Scientist: A tyrosine on one of the target's helices sits amid side chains from two helices of a 74-residue minibinder. The target is a Roadblock/LAMTOR2 domain-containing protein from Candidatus Lokiarchaeota archaeon.

The target sequence is MSTARLTEILKQLIGNGFKAGIFALKDGLPIASQNNKNVNDKMVAAMAAMLADTAERAKADLDLSNMESIKIVYEDACILCRNINVAEGGNSYLLAVLVDKPDSDEVEKYHAQLMDWAVDNGRPILQKLSAL

The starting binder is MSLEEKFLEMAEKGEDVKVALAFASQVAKDEDAEYDEEGKEAIKRILEKLEERLKDSEDAEEVKELKKKLAKRL

How do they fit together?

Colleague: That tyrosine is Tyr110. The binder's first helix lays Leu3, Lys6, Phe7 and Met10 along target Tyr110, Gln113, Leu114 and Trp117. Its second helix also covers Tyr110, reaching target Glu106 and Lys109 on one side and Asn16 and Gly17 on the other. All structures and binding effects here are computed rather than measured.

Scientist: Is the M10N variant predicted to strengthen or weaken binding?

Colleague: Neither; predicted binding stays about the same. Binder Met10 rests against target Gln113, while the shorter asparagine only grazes it, and binder Lys6 loses its hydrogen bond to that glutamine. Neither contact seems essential. The starting design remains the incumbent, our best so far.

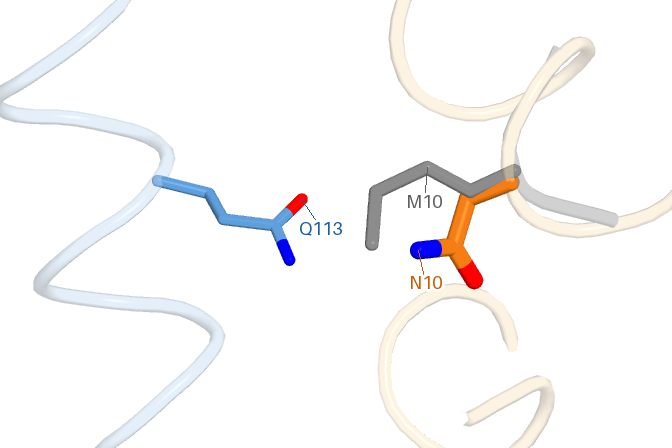
M10N beside target Gln113, with the old side chain gray, the new one orange and the target blue. Here and below, any dashes link polar atoms that lie close in one sampled model; the discussion ignores those that don't recur across predictions.

Scientist: Does K18E weaken binding?

Colleague: Yes, it is predicted to. On the second helix, either side chain lies against target Glu106, and glutamate adds a salt bridge to target Lys109. Placing two negative charges together may cost more than that bridge returns.

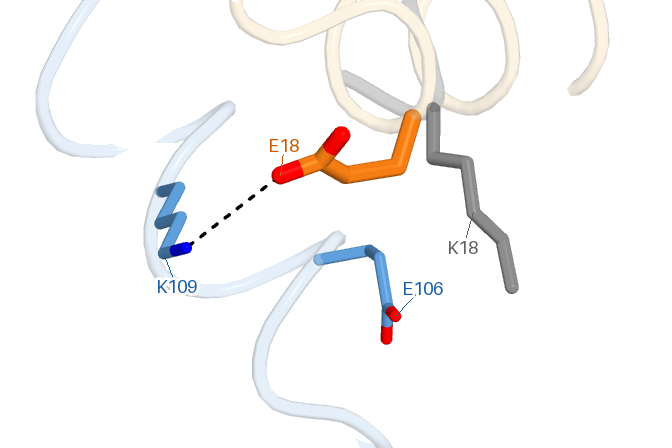
K18E with target Glu106 and Lys109.

Scientist: I'm thinking about S2V for the binder. Worth it?

Colleague: Probably not; binding is predicted to fall sharply. Serine and valine both just brush target Trp117 from the binder's opening loop, and binder Met1 gains a backbone hydrogen bond to target Asn121. These contacts don't explain the drop.

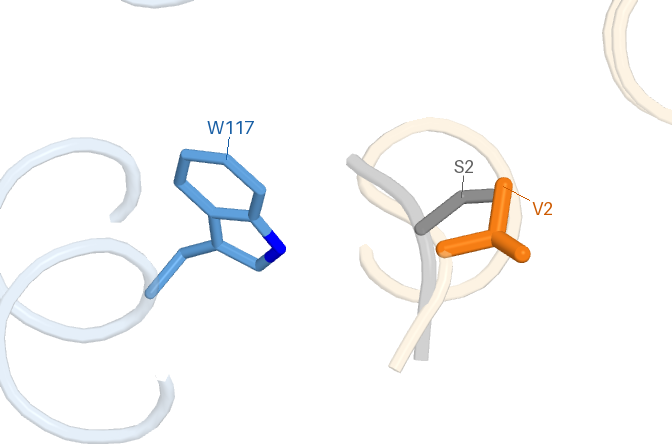
S2V near target Trp117.

Scientist: Is K6F predicted to strengthen or weaken binding?

Colleague: To weaken it greatly. Phenylalanine keeps the lysine's packing against target Gln113 and Trp117 but cannot hydrogen bond to the glutamine. M10N loses that bond harmlessly, so the rigid ring or the missing charge may matter more.

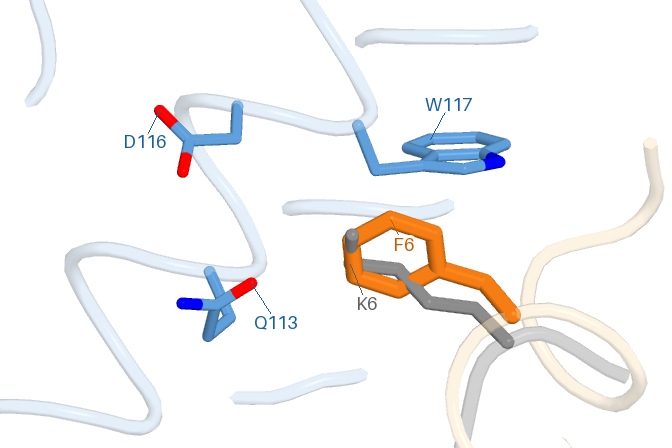
K6F with target Gln113, Asp116 and Trp117.

Scientist: Does F7T weaken binding?

Colleague: Yes, a large loss is predicted. Binder Phe7 nestles against target Tyr110, Gln113 and Leu114, and with threonine the binder has no reliable placement. A small polar side chain probably cannot cover that largely hydrophobic patch.

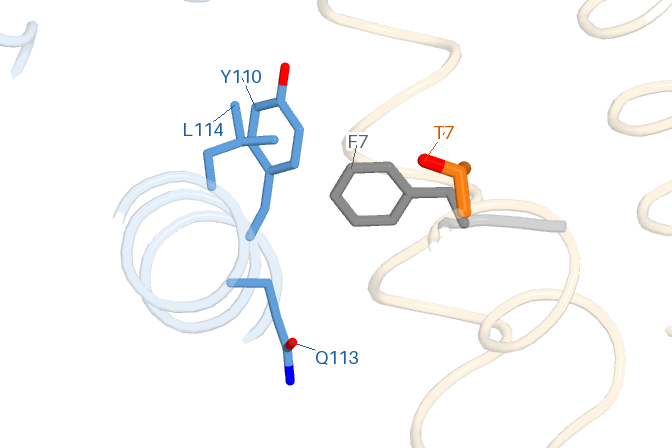
F7T with target Tyr110, Gln113 and Leu114.

Scientist: What about F7L? Worth it?

Colleague: Probably not; predicted binding falls steeply, and the binding arrangement is again uncertain. Leucine is hydrophobic too, which suggests that the patch beside target Tyr110 needs the size or flat shape of the phenyl ring.

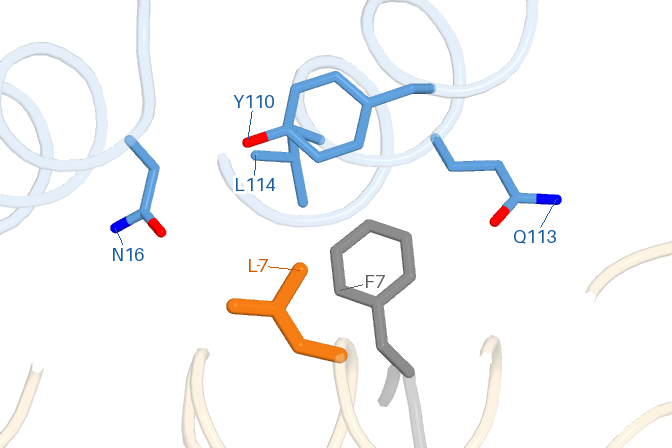
F7L with target Asn16, Tyr110, Gln113 and Leu114.

Scientist: Is the K18Y+Q26H variant expected to strengthen or weaken binding?

Colleague: To weaken it considerably, by prediction. Binder Tyr18 hardly meets target Glu106, where lysine packs. Binder His26 keeps the glutamine's contacts with target Asn16 and Tyr110 but loses Gly17. This variant alone cannot apportion the blame.

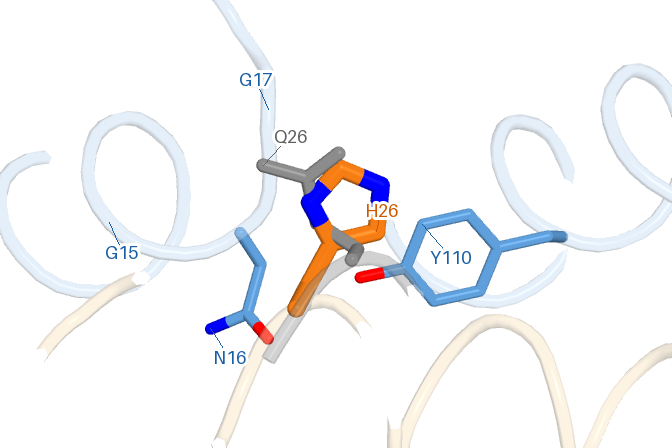
Q26H with target Gly15, Asn16, Gly17 and Tyr110.

Scientist: Does M10E weaken binding?

Colleague: No, modelled binding looks unaffected. Glutamate leans on target Gln113 as methionine does. Binder Lys18 gains a salt bridge to target Glu106, while binder Lys6 loses its hydrogen bond to Gln113. Position 10 appears tolerant, and the starting design is still the incumbent.

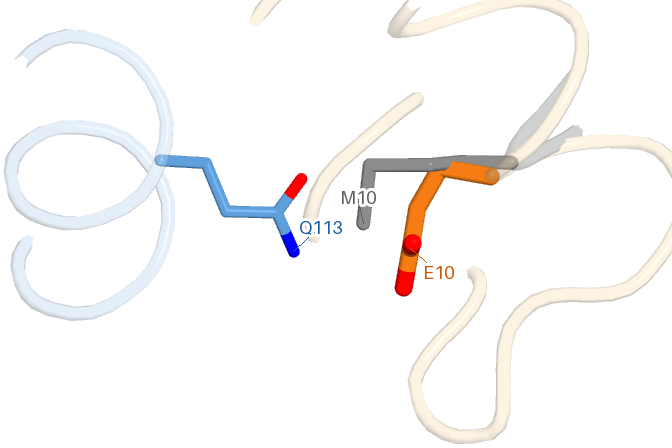
M10E beside target Gln113.

Scientist: Would F23Y be worth making?

Colleague: Probably, yes. A gain in binding is predicted. Both rings sit against target Tyr110 from the second helix, so the contacts leave the gain unexplained, though a hydroxyl might suit a partly exposed position. This variant becomes the incumbent.

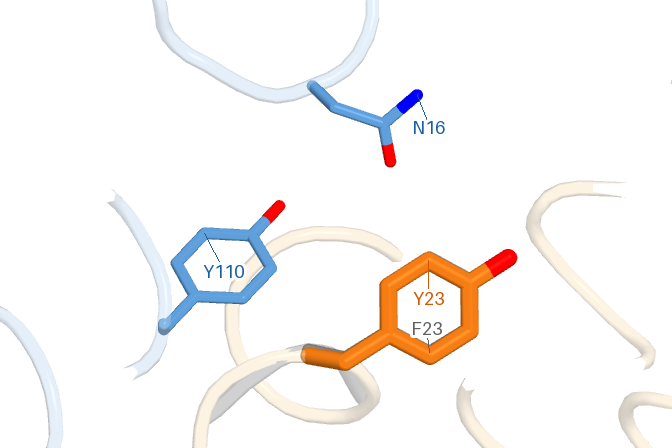
F23Y with target Asn16 and Tyr110.

Scientist: On that incumbent, is Q26H+D30N predicted to strengthen or weaken binding?

Colleague: Predicted to strengthen it. Binder position 26 touches target Asn16 and Tyr110 either way. In the following loop, Asp30 scarcely reaches target Gly15, whereas Asn30 settles against it and hydrogen bonds to its backbone. An amide can donate a hydrogen bond that a carboxylate cannot, which may help, but neither change is isolated. Both carry forward.

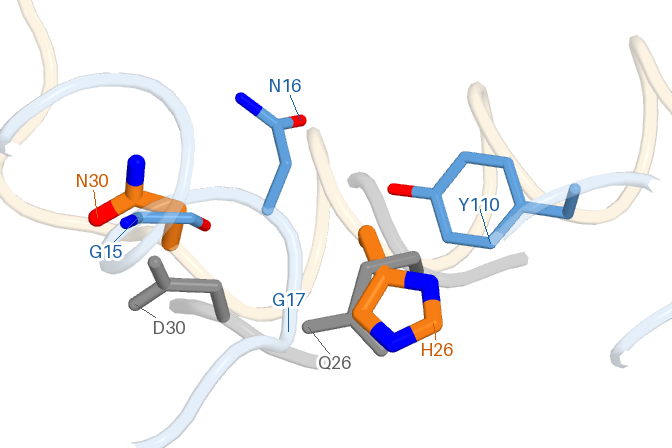
Q26H+D30N with target Gly15, Asn16, Gly17 and Tyr110.

Scientist: Does A22V weaken binding?

Colleague: No, it is predicted to strengthen it. On the second helix, Ala22 contacts only target Tyr110, while valine also reaches Glu106 and Val107. Its extra methyl groups plausibly fill a small hollow between them. Val22 joins the incumbent.

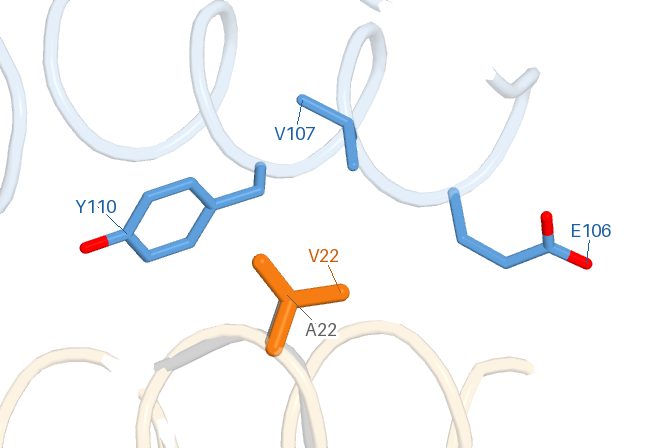
A22V with target Glu106, Val107 and Tyr110.

Scientist: I'm thinking about K6V+N30G. Worth it?

Colleague: Probably not; binding is predicted to fall. Binder Val6 still touches target Gln113, but loses the lysine's hydrogen bond to it and the packing against Trp117. Binder Gly30 gives up the asparagine's hold on target Gly15. Either change could be responsible, and neither is kept.

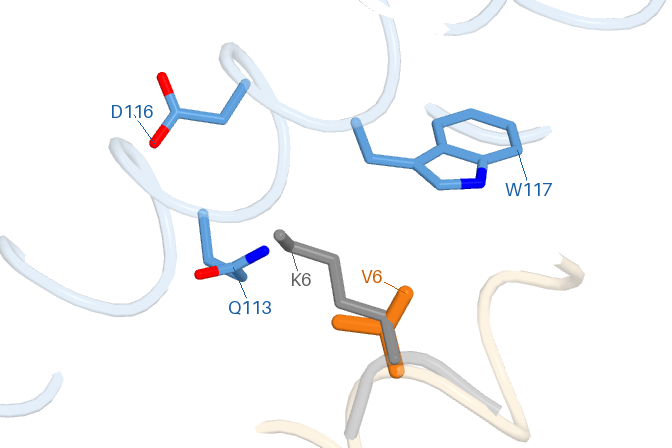
K6V with target Gln113, Asp116 and Trp117.

Scientist: Is V22F predicted to strengthen or weaken binding?

Colleague: Predicted to weaken it. Like valine, phenylalanine meets target Glu106, Val107 and Tyr110, and binder Tyr23 now also touches target Asn16. The ring may be too bulky for the space, nudging the helix from its preferred position.

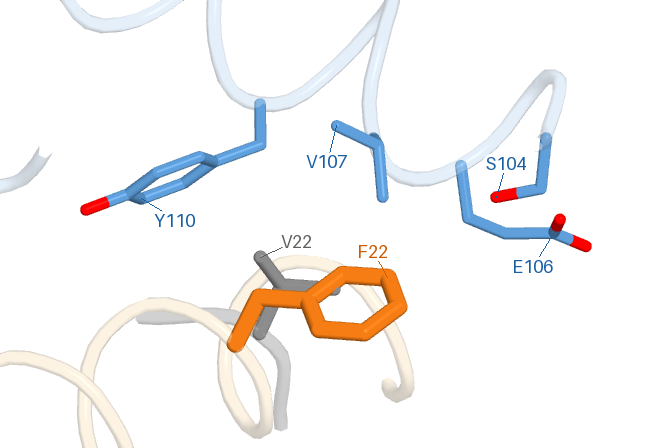
V22F with target Ser104, Glu106, Val107 and Tyr110.

Scientist: Does V22M weaken binding?

Colleague: Yes, the prediction is that it does. Methionine keeps valine's target partners, and binder Tyr23 again picks up target Asn16. Since a flexible chain also falls short, compact size seems to matter here. The incumbent keeps Val22.

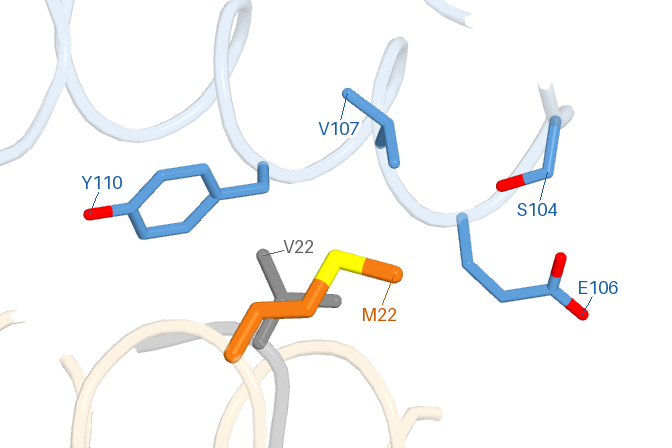
V22M with target Ser104, Glu106, Val107 and Tyr110.

Scientist: Is M1G+F7Y worth it?

Colleague: Probably not; a large drop in binding is expected. Binder Gly1 retains the backbone hydrogen bond to target Trp117 and adds Asn121. Binder Tyr7 still lies against target Tyr110 and Gln113, and hydrogen bonds to the backbone of Tyr110 and Leu114, but no longer packs against Leu114. Burying a hydroxyl there may be costly, although the glycine could contribute too.

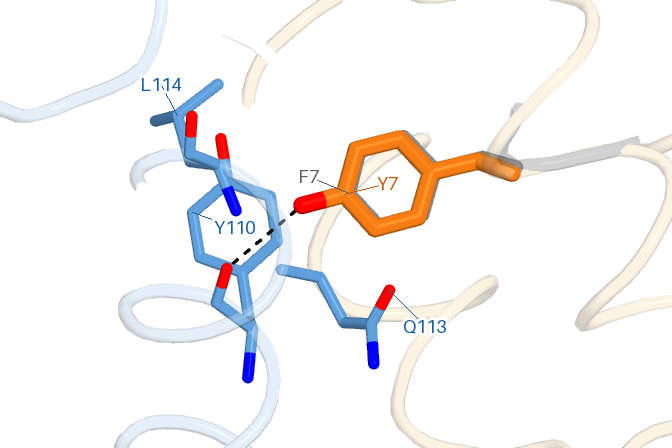
F7Y with target Tyr110, Gln113 and Leu114.

Scientist: Is F7E+Y23M predicted to strengthen or weaken binding?

Colleague: Predicted to weaken it severely. Both changes remove rings that rest on target Tyr110, and no dependable complex emerges. A charge beside target Leu114 is a likely problem, given the other position 7 variants, but the methionine's share cannot be separated.

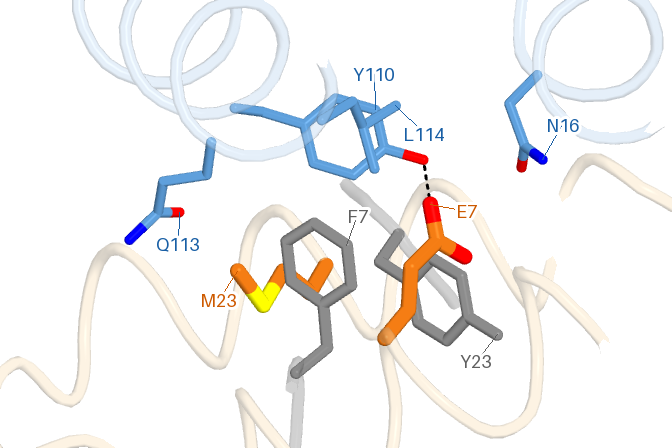
F7E+Y23M with target Asn16, Tyr110, Gln113 and Leu114.

Scientist: Which design comes out best overall?

Colleague: The incumbent carrying A22V+F23Y+Q26H+D30N. Its predicted binding is far better than the starting design's, and its interface is modelled with confidence.

Its sequence is MSLEEKFLEMAEKGEDVKVALVYASHVAKNEDAEYDEEGKEAIKRILEKLEERLKDSEDAEEVKELKKKLAKRL

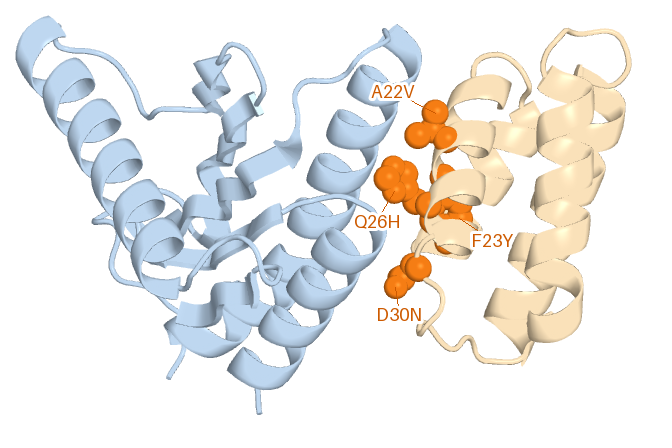
The whole final complex, with the target pale blue, the binder pale orange and the side chains that differ from the start as orange spheres.

Scientist: So what does this target want from a binder?

Colleague: The predictions favor a close fit around target Tyr110, supplied by binder Phe7, Val19, Val22, Tyr23 and His26. Position 7 favors phenylalanine, as every variant replacing it fares far worse. Position 22 favors compact valine over alanine, and position 23 tyrosine over phenylalanine. Near target Gly15 and Asn16, binder His26 and Asn30 are favored as a pair.

Along the first helix, binder Leu3 covers target Leu114 and Trp117, Lys6 spans target Gln113 and Trp117, and position 10 tolerates polar replacements. Binder Asp16 forms a salt bridge with target Lys109, though, like binder Leu3 and Val19, it is never varied.

The predictions argue against long or bulky side chains at binder position 22, phenylalanine at 6, valine at 2, and glutamate at 18 beside target Glu106. An added hydrogen bond or salt bridge is not enough to recommend a change, since several variants gain one and still lose predicted binding.